Q: The target is a putative chemotaxis protein CheW from Hyphomicrobiales, possibly just one domain of it, and the binder is a 71-residue minibinder.

Target: MNETQTGNKTSGLEIISFFLGEQVFSVNIMSVREIRGWAPATPLAHAPSHVLGVINLRGTVIPVIDMALRLGLEAIDPTERSAIIVASIRGQLVGLLVDNVSDMVTVTEDEIQSVPEVGATEVQRMTTSIIAKDKQMISHLDLDSLLDEEGELAA

Starting design: RPLTPRDRRRYSEFLRAYIRYRRSGDAERAFRETRREVPREDLEDALDFLAYFREDGGTFRFYGWLRRRRQ

Modelled complex:
Amino acid sequence: MNETQTGNKTSGLEIISFFLGEQVFSVNIMSVREIRGWAPATPLAHAPSHVLGVINLRGTVIPVIDMALRLGLEAIDPTERSAIIVASIRGQLVGLLVDNVSDMVTVTEDEIQSVPEVGATEVQRMTTSIIAKDKQMISHLDLDSLLDEEGELAA
Amino acid sequence: RPLTPRDRRRYSEFLRAYIRYRRSGDAERAFRETRREVPREDLEDALDFLAYFREDGGTFRFYGWLRRRRQ
């Protein structure tokens, strides 16, 4: 019964949305393991610029990335509203720094649109669908693209 | 490990309560709205979760709550 929504044919997609600058993105809530406030990461030598470093979550060391930089946007300048979304990707935990968590909503199939075919940007490459809800366009991301075939953070 | 259907429902309910609290910064309002919105069968757990996340520094940590509860 974990998919019983109001719809009978297709369960709704449950997302959490967040800001990167003025743009709105989302991920499936089931990818999220934890959401916490911003805290500085310990830098890693020779890491890509979007990899801020690592944090220690109760004995588990996980990488933290600047999600805006990862998508080719302007780097996040963290504030007290900034958050780290700890996502589970292929069983590995990755911290995603975002400007602010926005909302949690259930979206229906009629609110989900296909991605325009022209896609050279990182946003376009990682976006699996566009959600058009309440006159807002939300880029829904597939976080699997954050890891390469071997399970390492992609450059 | 996938959540049971009951825990999957509670995950959604508790995440929604967390987002509500995060947006308002008002714990009393979040508790009050949780009492109004969460089914009676989940209510005791939802209020326990809100207390747990506040104790844990305002962090949404459903799996930590679930594991502690099993003790």

How does the binder sit?

A: All structures and binding outcomes here come from a model, not from measurement. The binder lays helix 1 across a site made mostly of strands. Along it, Y11, L15, Y18 and I19 cover nonpolar target residues including I16, I29, M30, I35 and M104. Binder R8 and R23 form salt bridges with target E14 and D103, while R22 hydrogen-bonds to the backbone of target R81. The binder's loop from T59 to R61, followed by Y63, lies along target R33 to R36, with F60 pairing backbone to backbone with I35.

Q: Each trial builds on the working design, the best one so far. What does Y11F do?

A: It is predicted to stabilize the complex, and it is kept. The tyrosine in helix 1 hydrogen-bonds to the backbone of target I29 and V32. Phenylalanine gives up those bonds but still rests against target I29 and M30, which suggests the nonpolar ring matters more than the hydroxyl.

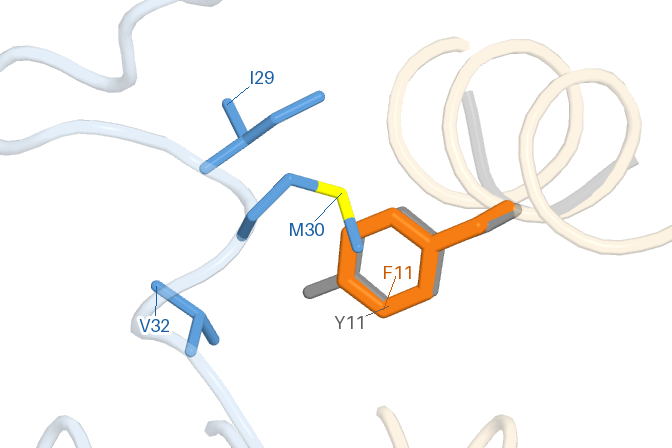
Y11F beside target I29, M30 and V32, with the old side chain gray, the new one orange and the target's residues blue. Dashes in these pictures mark polar contacts in a single prediction; a bond that most other predictions lack is treated as absent in the text.

Q: What about I19H+R23K+F60W+R61E?

A: That set is far inferior by the score. The binder adopts a different pose: H19 leaves target I16 for the region around M30, V32 and R33, and W60 abandons target I35 for E14, I29 and M104. Binder K23 and E61 hold no lasting contact, so the bridge to target D103 is gone. No single change can be blamed.

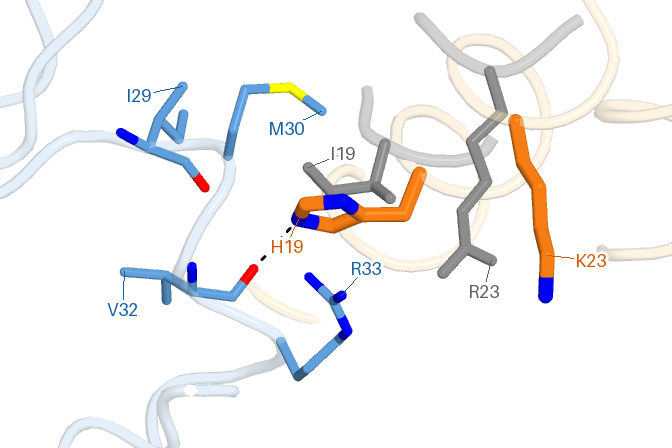
I19H and R23K with target I29, M30, V32 and R33, the old binder overlaid on the new pose.

Q: And R22I+Y63F?

A: The pair is predicted to destabilize the complex greatly, and the model cannot place the binder reliably. Isoleucine cannot make the hydrogen bonds of binder R22 to target N100 and the R81 backbone, while position 63 loses its hydroxyl beside target R33. Either loss could matter.

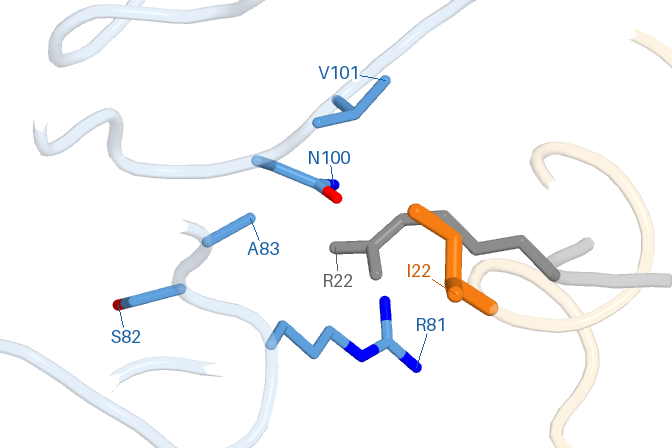
R22I near target R81, S82, A83, N100 and V101.

Q: How does F11E+L15E+R23V+F60I fare?

A: By the score it is far inferior, with no dependable pose. Two carboxylates replace the binder side chains covering target I29, M30 and M104, and burying charge there would probably be costly. Valine 23 also cannot bridge to target D103, and position 60 loses its ring beside target I35.

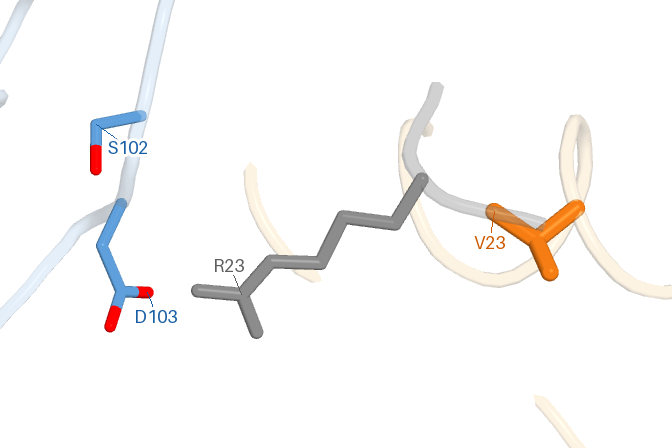
R23V overlaid on the earlier pose, with target S102 and D103.

Q: What happens with Y63K?

A: A large destabilization is predicted, and the binder's position becomes uncertain. The tyrosine, in helix 4, lies against target R33. Lysine brings a positive charge toward that arginine without a flat surface to lay against it, which may be the trouble.

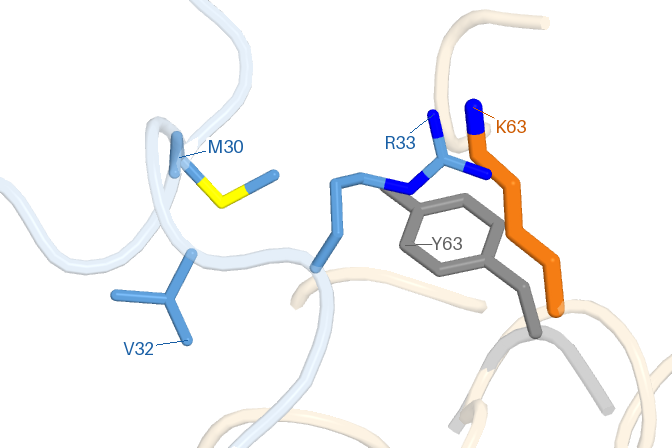
Y63K overlaid on the earlier pose, with target M30, V32 and R33.

Q: What comes of I19V+L47E?

A: It is superior by the score, and both changes join the working design. Binder I19 touches target I16, whereas the smaller valine contacts I16, V101 and D103. Binder R22 also gains a hydrogen bond to the backbone of target S82. Position 47, in helix 3, stays clear of the target. A closer fit of helix 1 is plausible, though an indirect effect of E47 cannot be excluded.

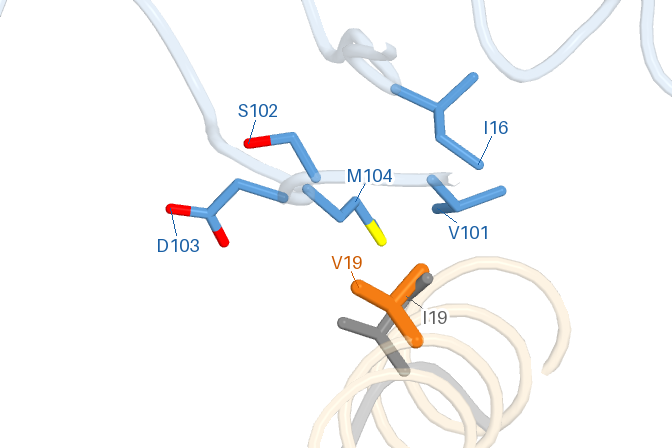
I19V among target I16, V101, S102, D103 and M104.

Q: What about R9L?

A: This change is predicted to destabilize the complex. Neither side chain at this helix 1 position keeps a contact with the target, so the contacts do not explain the loss.

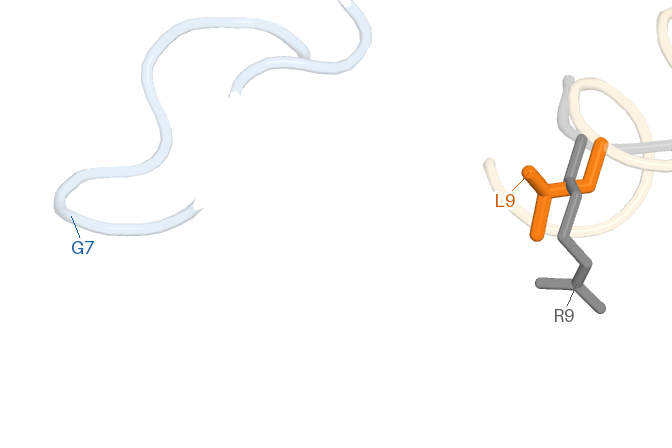
R9L with target G7.

Q: And F11M+Y18M+R23S+R61M?

A: The score rates it far inferior, and no trustworthy pose emerges. Flexible methionines replace the binder's rings against target I29, M30 and I35, and serine is probably too short to bond to the target S102 backbone as R23 does. R61M removes a positive charge close to target R58, but any benefit is hidden in the combination.

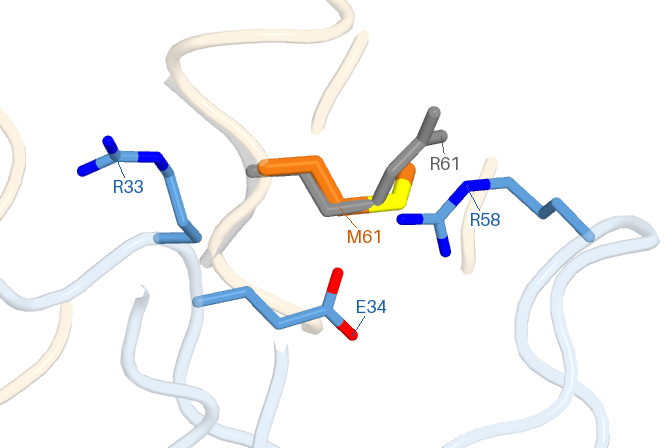
R61M near target R33, E34 and R58.

Q: What does R22L do?

A: It is inferior by the score. The arginine hydrogen-bonds to the backbone of target R81 and S82, while leucine only leans on target V101. Since this change stands alone, it suggests that reaching the target's loop with hydrogen-bond donors is worth more than a nonpolar contact here.

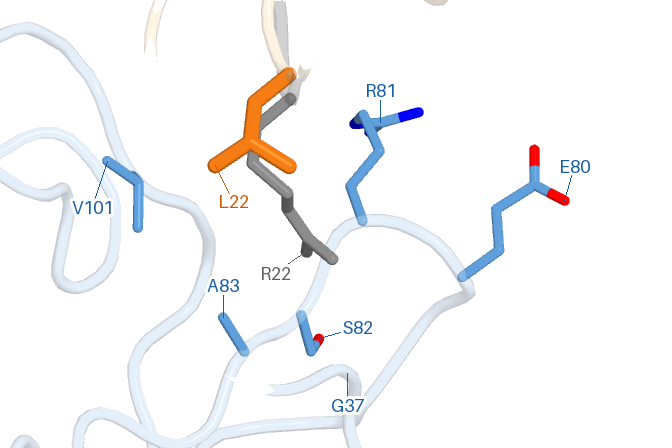
R22L with target G37, E80, R81, S82, A83 and V101.

Q: How does R8K+S12R+G58M+Y63R turn out?

A: It is predicted to stabilize the complex, and all four changes carry forward. Binder K8 loses the salt bridge to target E14 and only grazes M30. R12 takes over that bridge and, being much longer than serine, also lies against target M104. Binder M58 makes no lasting contact. R63 gives up the tyrosine's hydrogen bond to target R33 but stays against it despite their like charges. Arginine's flat end can stack in a way lysine's cannot, which might explain the contrast with Y63K. Still, the gain belongs to the whole set.

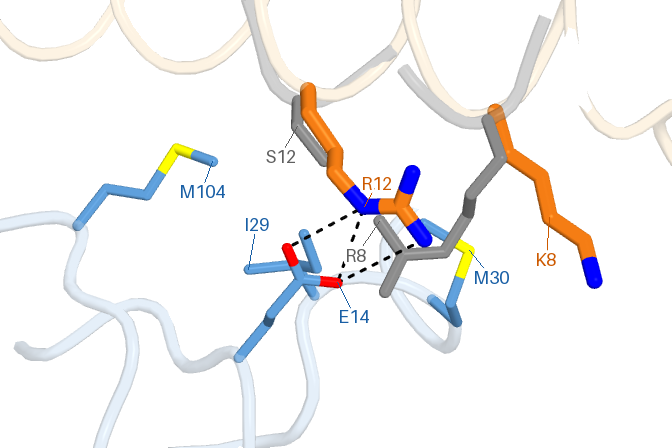
S12R and R8K with target E14, I29, M30 and M104.

Q: What about F11M+R12N+R22K+R63L?

A: The model predicts a strongly destabilized complex. Binder M11 just brushes target I29, and N12 keeps target M104 but loses the E14 bridge. K22 skims the target's E80 to S82 loop without the hydrogen bonds, and L63 no longer holds target R33. Binder L15 picks up target I16, while V19 loses V101. The loss probably reflects several contacts loosening together.

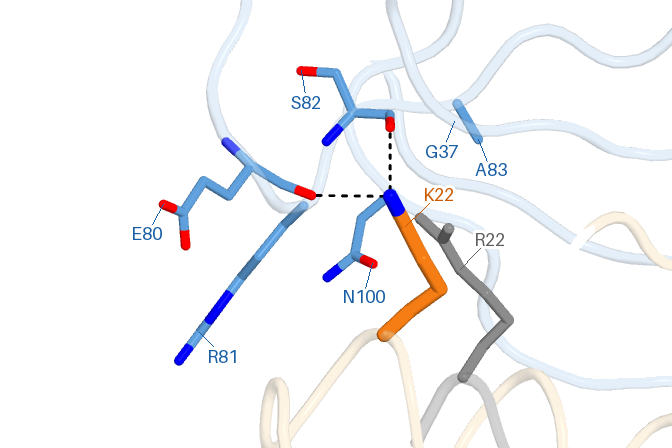
R22K with target G37, E80, R81, S82, A83 and N100.

Q: And F11N+V19A+R22A+F60W?

A: This combination is far inferior by the score and leaves the pose unresolved. Asparagine puts a polar group where the binder covers target I29 and M30. The alanines shrink the surface facing target I16 and V101 and remove the donors for the R81 and S82 backbone. Tryptophan may also be too bulky beside target I35.

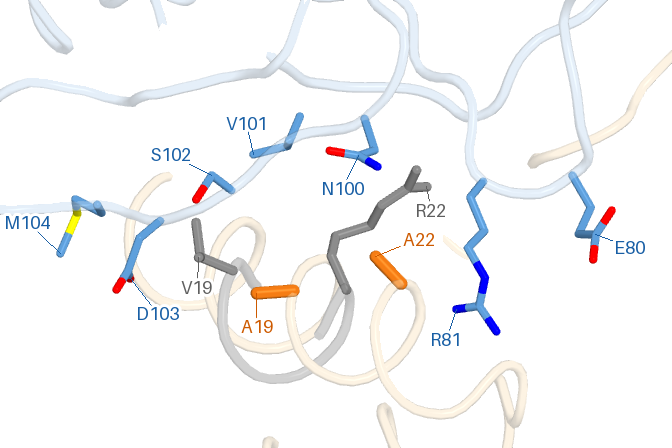
R22A and V19A with target E80, R81 and N100 through M104.

Q: What is the result of R1M+R22L?

A: The prediction is a less stable complex. Binder position 1 has no lasting target contact either way. Leucine 22 again trades the backbone hydrogen bonds for target V101, while binder V19 loses target I16 and F60 loses its packing against I35. Given the earlier trial of R22L alone, that change is the likelier cause.

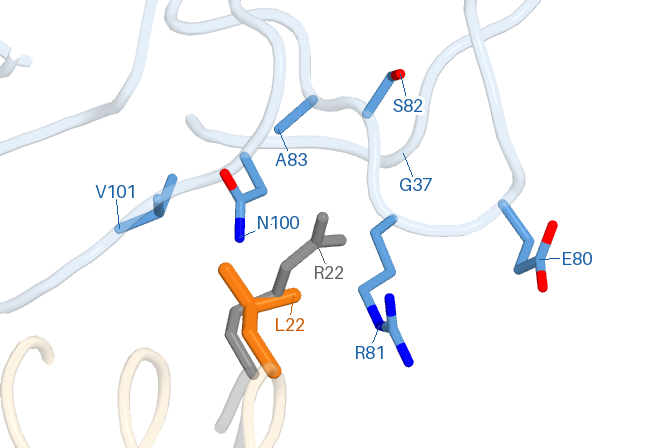
R22L with target G37, E80 through A83, N100 and V101.

Q: What does D56N do?

A: The score is essentially unchanged, so the working design keeps D56. This helix 3 position stays off the target with either residue. Binder V19 loses its contacts with target I16 and V101 at no evident cost, a reason not to overinterpret individual contacts.

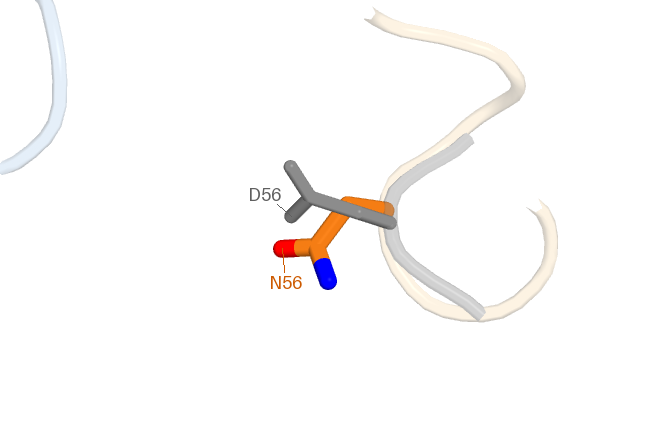
D56N, with no target residue close enough to be drawn.

Q: How about R12N+R22Y+R23Y+F60W?

A: It is predicted to destabilize the complex severely, with no reliable placement of the binder. Three arginines leave helix 1, removing the charges that pair with target E14 and D103 and the group that bonds to the R81 and S82 backbone. Position 60 also grows beside target I35. Their separate costs are unknown.

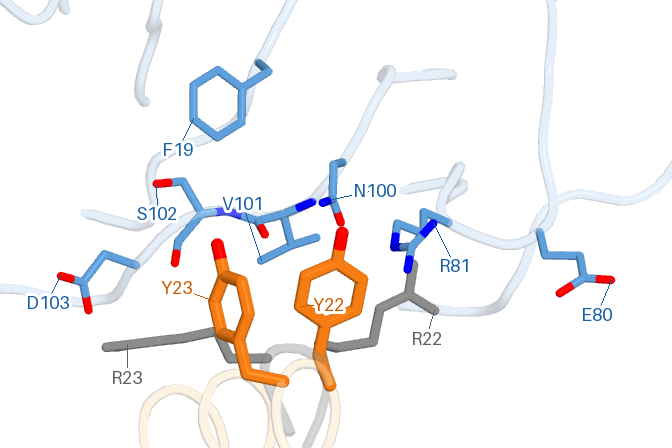
R22Y and R23Y overlaid on the earlier pose, with target F19, E80, R81 and N100 through D103.

Q: And P2E+R16K?

A: It comes out about level by the score and is not carried forward. Binder position 2 has no lasting contact before or after. Binder R16 lies against target M104 and hydrogen-bonds to its backbone, whereas lysine hardly reaches it. That contact appears dispensable, unless P2E offsets its loss.

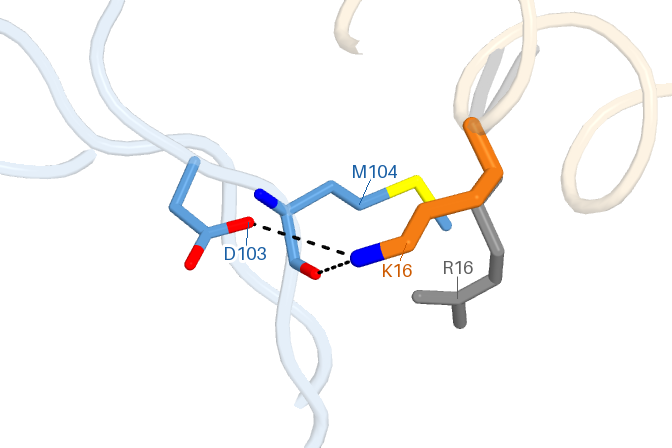
R16K with target D103 and M104.

Q: Which design is best overall?

A: The one carrying R8K+Y11F+S12R+I19V+L47E+G58M+Y63R. It is far superior to the start by the score, and its interface is predicted with confidence.

Final design: RPLTPRDKRRFREFLRAYVRYRRSGDAERAFRETRREVPREDLEDAEDFLAYFREDGMTFRFRGWLRRRRQ

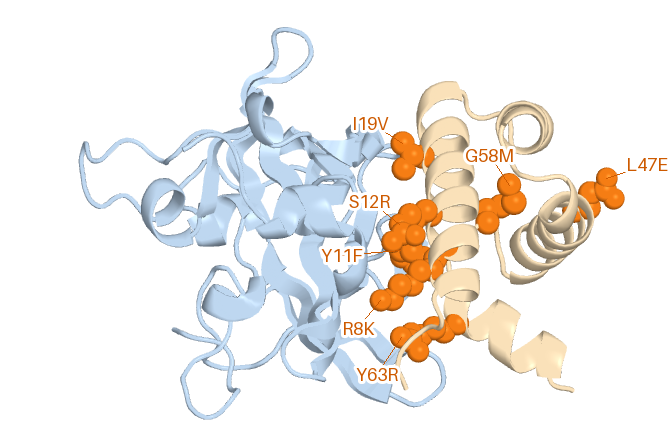
The whole final complex, with the target pale blue, the binder pale orange and the side chains that differ from the start as orange spheres.

Q: What does this target want from a binder?

A: The predictions favor a helix with a nonpolar face and long, positively charged side chains around it. On the binder, F11 and L15 cover target I29, M30 and M104, Y18 meets I35, and a compact V19 sits by I16 and V101. Binder R12 and R23 pair with target E14 and D103, and R22 donates hydrogen bonds to the R81 and S82 backbone. Beyond the helix, binder F60 holds target I35 through both backbone and side chain, T59 and R61 flank it, and a flat-ended residue at 63, tyrosine or arginine, rests on target R33.

Single changes support phenylalanine over tyrosine at binder position 11, and argue against leucine at 9 or 22 and lysine at 63. The combined changes suggest, less firmly, avoiding charged or polar replacements at 11 and 15, tryptophan at 60, and removing several interface arginines at once.